The target is a GIY-YIG domain-containing protein from Pseudomonadota, or possibly one domain of it.

Target sequence: MPADRTWWLYLIECRGGGIYTGIALDVEKRYQQHVTGKGARYTRMNPPVRLLARRAYPDHRSAAQAERQIKQLAPLEKRQLAIALHNHG

Starting binder, a 118-residue nanobody: EVQLVESGGGLVQPGGSLRLSCAASGFTLIIFTMSWVRQAPGKGLEWIGRIDLGGNTDYNPSLKSLVTISRDNSKNTLYLQMNSLRAEDTATYYCARSYPGEPEPDYWGQGTTVTVSS

Backbone model:
């Protein structure tokens, strides 16, 4: 079955060392929303430092599933995942 | 280098139990979805089950009562416990890893062979 639209999972390094996990259709646009305080409560309280990684998913369901699982990781584990995502593109 | 190495296979009698191990190196096991798959002689691949990042498991319904997937994060090792083994469970057993939310594995182990015979 063809996918409707590509969803992206992304990881943001935030002030204080925490890692924000999210999904979006347009990561660049969503990241700028976080930077300008129009994103999520977490990134308003802990401003973004940089975008660590992103990964394409074929649909919303798979991206949301990945997001839910990744949010359970400790910050160090999220950083390890970001490295793995970067090495595989 | 990413590696997955299965061990613990061998000859076992019908009705017996066996625990297979999958040692991971080059990555941290818990940041990936881990799966077990088997291939009986002359047959295709049969999915056994998976364990996600949070430790939740999902199994092939036809095997659910016979298998348990677990992991030991301190040893970076995945396990497959098999009980009440039958001749049809004779197969090569593989572990595999997948990125979260992705069905296709990006790395497979070499397999370990289990033979169930009297």
């Amino acid at each position: 079955m063809p996918a409707d639209r590509t969803w992206w999972l992304y990881l943001i390094e935030c002030r204080g060392g925490g890692i924000y996990t999210g999904i979006a259709l347009d990561v660049e646009k969503r990241y700028q929303q976080h930077v300008t305080g129009k994103g999520a409560r977490y990134t308003r309280m802990n401003p973004p430092v940089r975008l660590l990684a992103r990964r394409a998913y074929p649909d919303h369901r798979s991206a949301a599933q990945a997001e839910r699982q990744i949010k359970q990781l400790a910050p160090l584990e999220k950083r390890q995942l970001a490295i793995a995502l970067h090495n595989h593109g | 280098e990413v590696q997955l190495v299965e061990s613990g296979g061998g000859l076992v009698q019908p009705g017996g139990s066996l625990r297979l191990s999958c040692a991971a190196s080059g990555f941290t096991l818990i940041i990936f979805t881990m799966s077990w798959v088997r291939q009986a002689p002359g047959k295709g691949l049969e999915w056994i089950g998976r364990i996600d990042l949070g430790g939740n498991t999902d199994y092939n319904p036809s095997l659910k009562s016979l298998v348990t997937i677990s992991r030991d994060n301190s040893k970076n090792t995945l396990y497959l416990q098999m009980n009440s083994l039958r001749a049809e469970d004779t197969a090569t057993y593989y572990c595999a890893r997948s990125y979260p939310g992705e069905p296709e594995p990006d790395y497979w182990g070499q397999g370990t062979t289990v033979t169930v015979s009297s």

The site on the target is mostly helical, with A66, Q69 and I70 along one stretch and E77, Q80, L81, A84, L85 and H88 along another. Strand residue R55 and loop residues Y57 and L73 also contribute. Numbering runs sequentially along each chain and follows no antibody scheme.

All structures here are computed models, and all binding outcomes are predictions drawn from them. Each variant is made from and compared with the best design so far, called the reference.

## Variant 1: P100I

Q: Binder P100, in CDR3, rests against target A66 and I70, and its backbone hydrogen-bonds to Y57. What is the expected effect of P100I?

A: Binding is likely much impaired, and the starting design remains the reference. No reliable pose emerges. A branched side chain may crowd this spot.

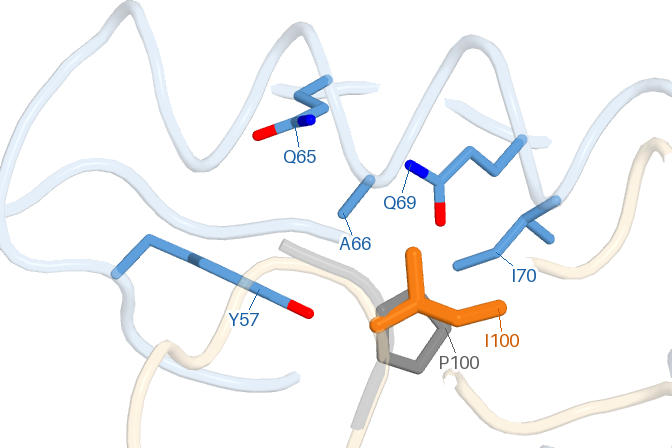
P100I laid onto the reference pose, with the old side chain gray, the new one orange, and target residues including Y57, A66 and I70 blue. In every panel, a dashed line is a polar contact in that particular model; the text goes by what most predictions agree on, which may be fewer bonds.

## Variant 2: D52L and P100N

Q: Binder D52, in CDR2, touches target Q69, while P100 meets Y57, A66 and I70. Do D52L and P100N give better affinity than the reference has?

A: No, predicted affinity is far poorer. The binder's placement is uncertain, and neither mutation can be blamed alone.

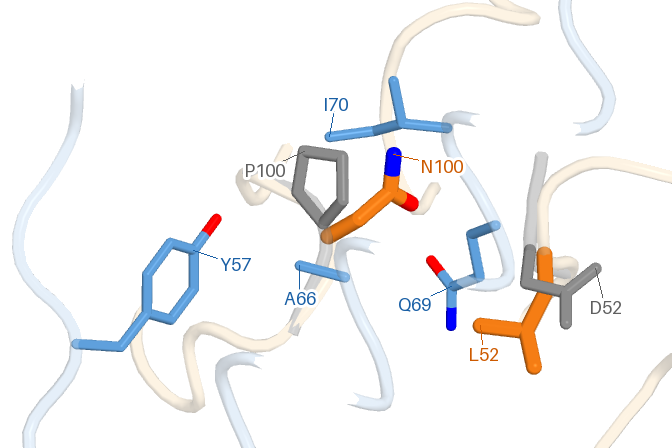
D52L and P100N laid onto the reference pose, near target Y57, A66, Q69 and I70.

## Variant 3: I31Y and F32P

Q: In CDR1, binder I31 nestles among target L73, E77, Q80 and L81, and F32 grazes A84. Gain, loss or no change from I31Y with F32P?

A: A large predicted loss, with no dependable pose. Tyrosine may be too large for the niche, or proline may distort the loop.

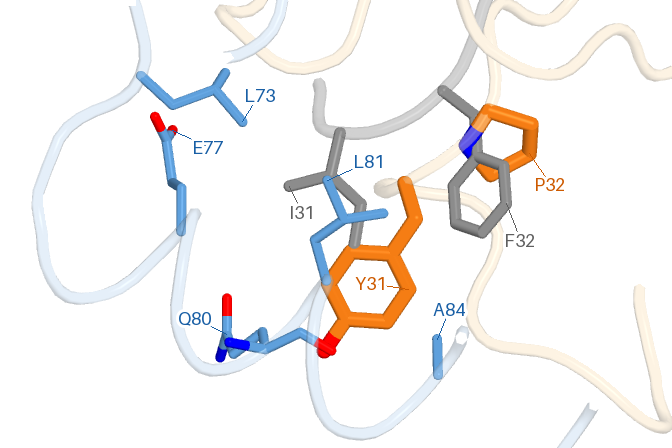
I31Y and F32P with target L73, E77, Q80, L81 and A84.

## Variant 4: Y99F and E102S

Q: In CDR3, binder Y99 lies against target R55, L81, L85 and H88 and hydrogen-bonds to the A84 backbone. Binder E102 touches Y57 and forms a salt bridge with R55. Can I order Y99F with E102S without worrying about losing binding?

A: Yes, binding is predicted to improve, and this becomes the reference. F99 keeps the ring's contacts and now rests against A84, while S102 only brushes R55 and Y57. Binder F32 gains contact with target L81, and binder D106 with H88. A ring without a hydroxyl may suit this largely nonpolar patch, though either mutation could be responsible.

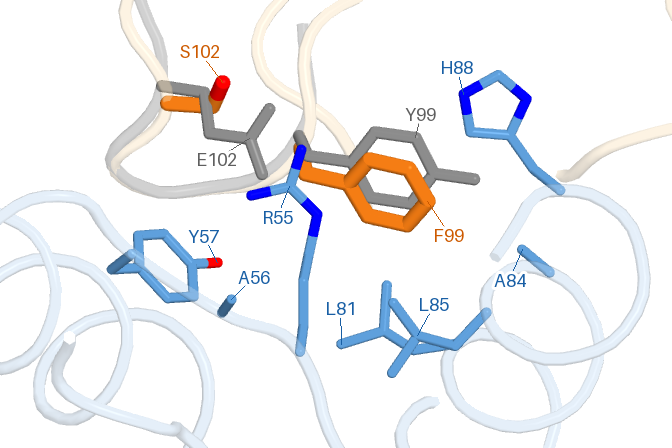
Y99F and E102S with target R55, Y57, L81, A84, L85 and H88.

## Variant 5: D106K

Q: Binder D106, in CDR3, leans on target H88. I would appreciate your view: does D106K make the binder stick better?

A: No, modelled binding is worse, so D106 stays. K106 only skims target R55, and binder F99 loses H88, although P100 gains L81. A positive charge may be unwelcome so near R55.

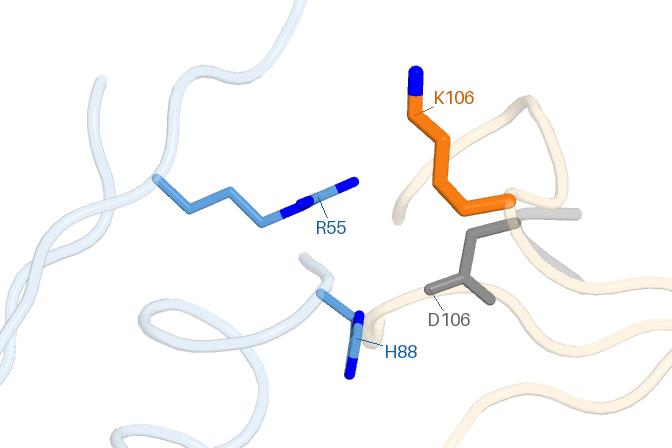
D106K with target R55 and H88.

## Variant 6: G101R

Q: Binder G101, in CDR3, lightly touches target Y57, S62, Q65, A66 and Q69. Does G101R weaken or strengthen binding?

A: It sharply weakens predicted binding and leaves no trustworthy pose. Arginine probably cannot fit where glycine passes so close to the target, or the loop may need glycine's flexibility.

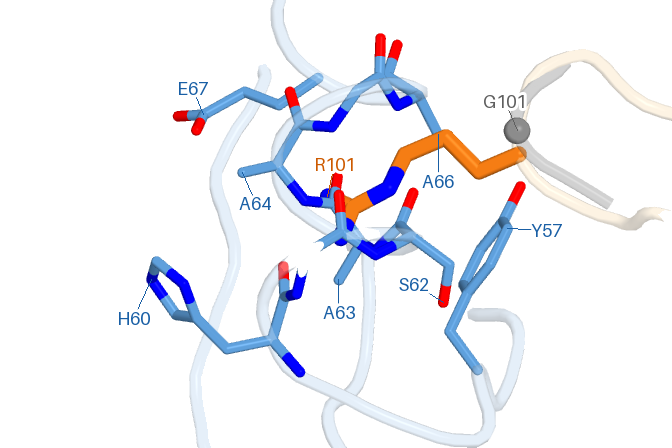
G101R laid onto the reference pose, near target Y57, S62, Q65 and A66.

## Variant 7: P100S and S102I

Q: Binder P100 contacts target Y57, A66 and I70, while S102 hardly reaches R55 and Y57. How should P100S with S102I compare with the reference?

A: Binding is likely improved, and both mutations carry forward. S100 keeps the backbone bond to Y57 and the A66 contact, gives up I70, and hydrogen-bonds to Q69. I102 settles against R55 and Y57. Binder I30 picks up target E77, while F32 loses L81. The new hydrogen bond, the fuller packing at 102, or both may explain the gain.

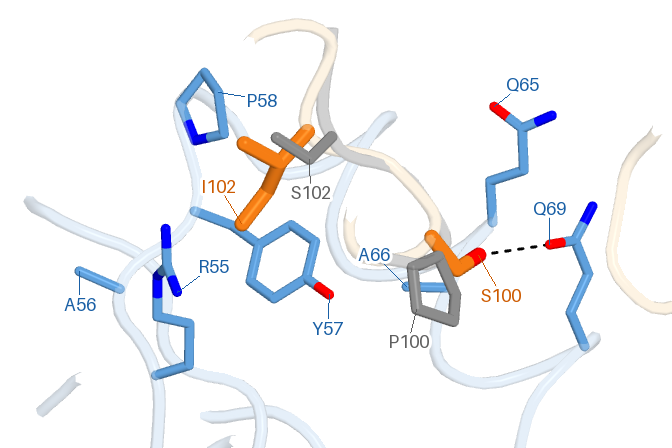
P100S and S102I with target R55, Y57, A66 and Q69.

## Variant 8: F99I and Y107K

Q: Binder F99 sits among target R55, L81, A84, L85 and H88, while Y107, also in CDR3, has no lasting target contact. Do F99I and Y107K raise affinity?

A: No, computed affinity is far poorer, and the pose is unresolved. Isoleucine may fail to fill the ring's space, though Y107K could also disturb the loop.

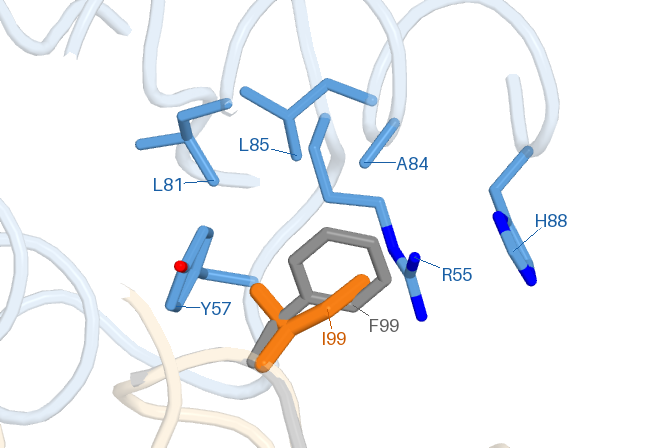
F99I laid onto the reference pose, near target R55, L81, A84, L85 and H88.

## Variant 9: F32Y and F99L

Q: Binder F32 just reaches target A84, and F99 covers the patch around L81 and L85. Do F32Y and F99L bring a gain, a loss or no change?

A: A large loss is predicted, with no clear placement of the binder. Leucine may be a poor substitute for a flat ring, but the added hydroxyl at 32 could also contribute.

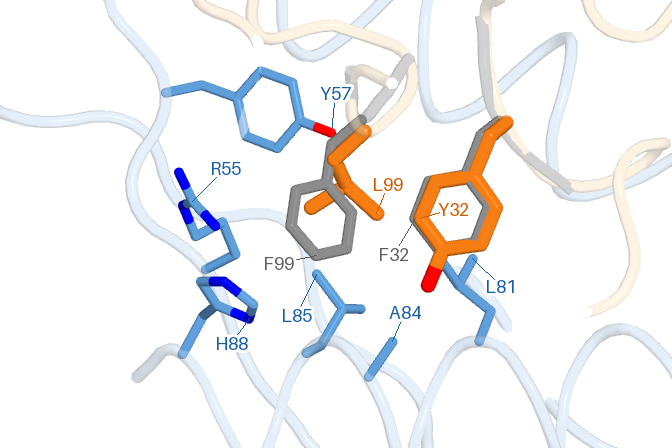
F32Y and F99L laid onto the reference pose, near target R55, L81, A84 and L85.

## Variant 10: F99H and I102V

Q: Binder F99 spans the target from R55 to H88, and I102 lies against R55 and Y57. Can I order F99H with I102V without risking binding?

A: No, binding is expected to drop steeply. There is no reliable pose to inspect. Histidine's smaller, more polar ring may suit the target's leucines poorly, and valine offers less surface for packing.

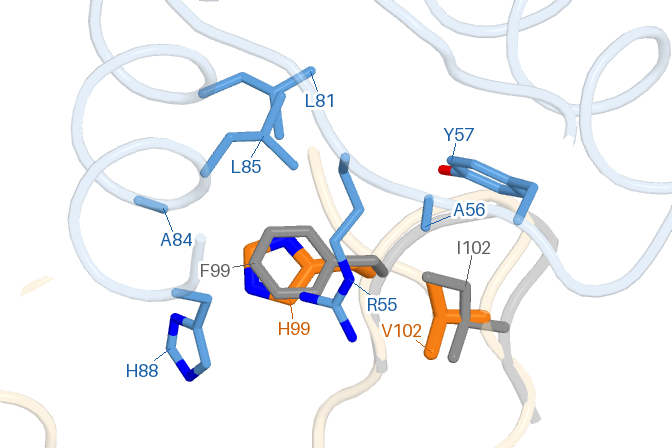
F99H and I102V laid onto the reference pose, near target R55, Y57, L81 and L85.

## Variant 11: F99V and S100A

Q: Binder F99 contacts target R55, L81, A84, L85 and H88, while S100 touches A66 and bonds to Y57 and Q69. In your view, do F99V and S100A make the binder stick better?

A: No, predicted binding is far worse. V99 reaches only R55 and L85. A100 retains Y57 and A66 but has no hydroxyl for Q69. Binder D52 also loses a hydrogen bond to Q69, and D106 its contact with H88. Lost packing and lost hydrogen bonds may both matter.

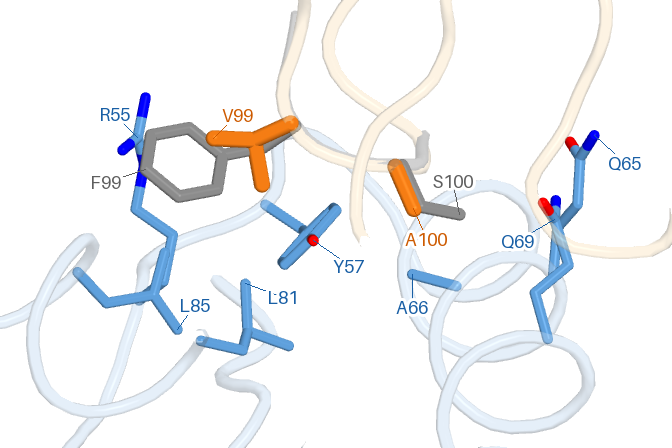
F99V and S100A with target R55, Y57, A66, Q69, L81 and L85.

## Variant 12: I30R

Q: Binder I30, in CDR1, rests against target E77. Does I30R weaken or strengthen binding?

A: It strengthens predicted binding, and this variant becomes the reference. R30 forms a salt bridge with E77, so the gain plausibly comes from giving that acidic side chain a positive partner in place of a nonpolar one.

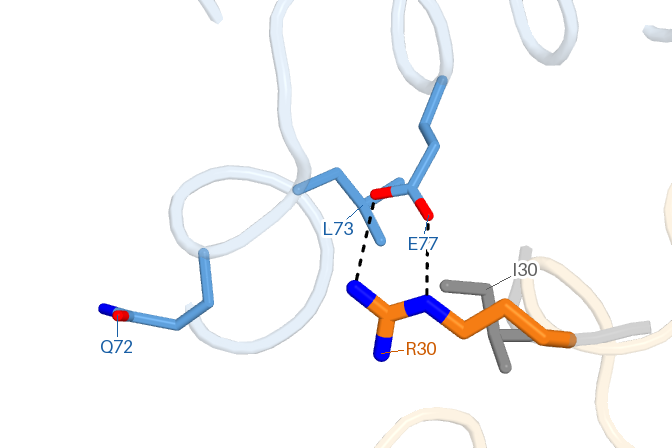
I30R with target Q72, L73 and E77.

## Variant 13: R30Y

Q: Binder R30 pairs its charge with target E77. What binding outcome is expected from R30Y?

A: Binding is likely impaired, so R30 stays. Y30 touches and hydrogen-bonds to E77. Binder F32 gains target L81, while L53 in CDR2 loses L73. A neutral hydrogen bond seems not to make up for the salt bridge.

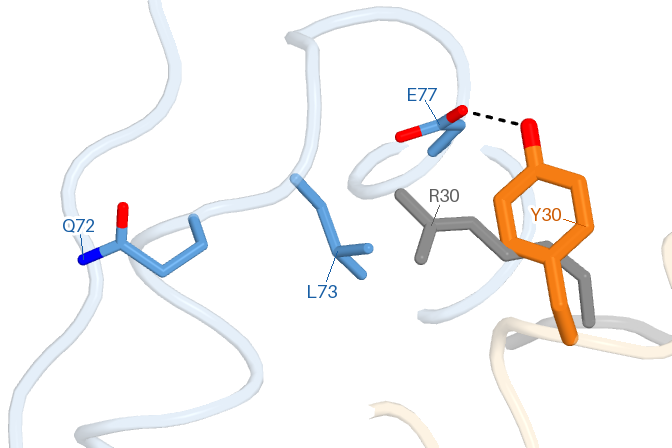
R30Y with target Q72, L73 and E77.

## Variant 14: S100E and I102T

Q: Binder S100 touches target A66 and hydrogen-bonds to Y57 and Q69, while I102 covers R55 and Y57. Do S100E and I102T give better affinity?

A: No, modelled affinity is far poorer. E100 keeps Y57 and A66 but meets Q69 without a hydrogen bond. T102 touches and hydrogen-bonds to R55 but loses Y57. A larger, charged residue at 100 and reduced nonpolar contact at 102 are both possible causes.

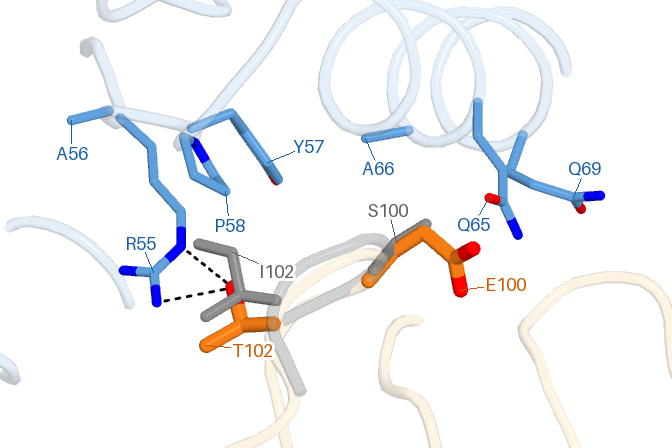
S100E and I102T with target R55, Y57, A66 and Q69.

## Variant 15: I31F and F99V

Q: Binder I31 fits among target L73, E77, Q80 and L81, and F99 occupies the neighboring patch around A84 and L85. Gain, loss or no change from I31F with F99V?

A: A large computed loss, and the pose is uncertain. Phenylalanine may overfill one niche while valine underfills the other.

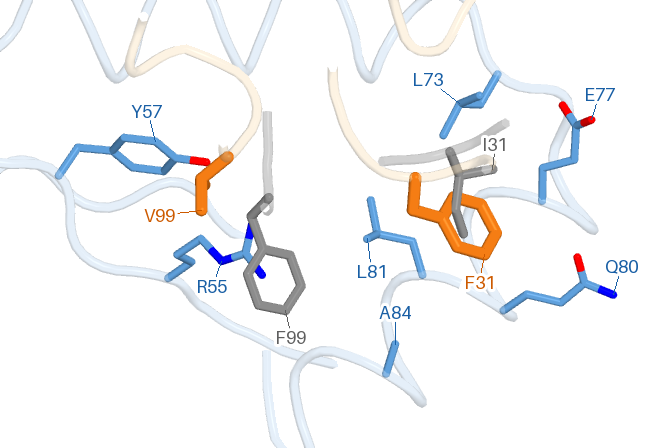
I31F and F99V with target R55, L73, E77, Q80, L81 and A84.

## Variant 16: T28S and F99N

Q: Binder T28, in CDR1, hydrogen-bonds to target Q80, and F99 lies across L81, A84 and L85. Can I order T28S with F99N and count on keeping binding?

A: No, binding is predicted to fall sharply, and no convincing pose appears. Serine retains a hydroxyl, so small, polar asparagine on a nonpolar patch is the likelier cause, though its effect is not isolated.

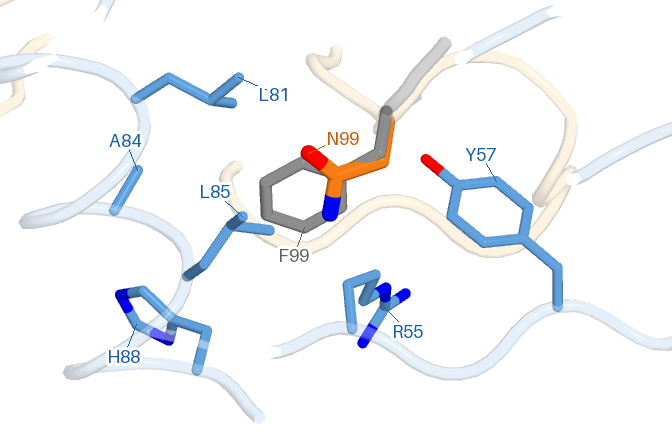
F99N with target R55, L81, A84, L85 and H88.

## Variant 17: I102V

Q: Binder I102 presses against target R55 and Y57. I would value your opinion: does I102V make the binder stick better?

A: No, predicted binding is worse, so I102 stays. V102 meets the same residues, so the contacts do not explain the result. The shorter side chain may simply cover them less fully.

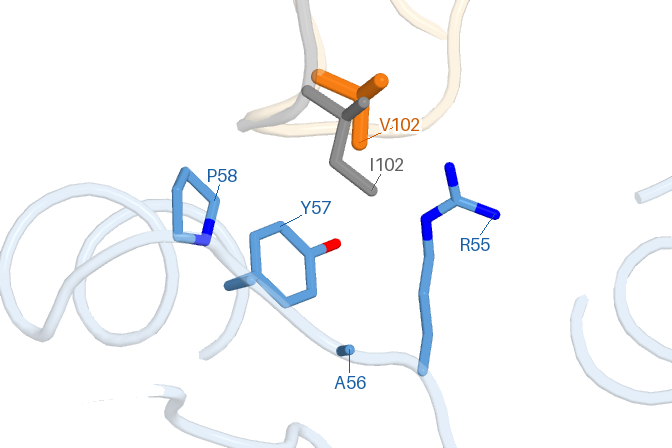
I102V with target R55, A56, Y57 and P58.

## The resulting design and its interface

The best design overall is variant 12, which differs from the start by I30R, Y99F, P100S and E102I. It is predicted to bind far better than the starting design, and its interface is modelled with confidence.

Final sequence: EVQLVESGGGLVQPGGSLRLSCAASGFTLRIFTMSWVRQAPGKGLEWIGRIDLGGNTDYNPSLKSLVTISRDNSKNTLYLQMNSLRAEDTATYYCARSFSGIPEPDYWGQGTTVTVSS

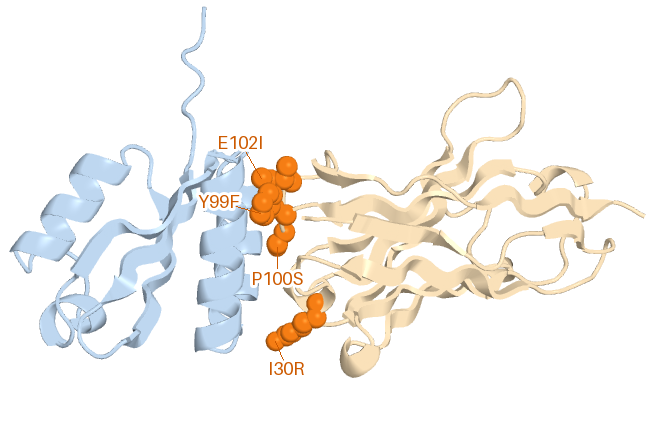
The whole final complex, with the target pale blue, the binder pale orange, and side chains that differ from the start as orange spheres.

In the binder's CDR3, the predictions favor phenylalanine at 99, against target R55, L81, A84, L85 and H88. Every variant that replaces it fares far worse, although each also carries a second mutation. Small residues are preferred next along the loop: serine at 100, which bonds to target Q69 and through its backbone to Y57, then glycine at 101. Isoleucine is favored over valine at 102, against target R55 and Y57, and aspartate over lysine at 106, beside H88.

In CDR1, the predictions favor arginine at 30 to pair with target E77. The best model also keeps binder I31 between target L73 and L81, T28 bonded to Q80, and F32 against A84. In CDR2, D52 bonds to target Q69, and L53 touches Q69 and L73. None of these retained residues is tested alone.

The predictions argue against bulky side chains at binder positions 100 and 101, a positive charge at 106 and, more tentatively, aromatic rings at 31 or smaller or more polar side chains at 99.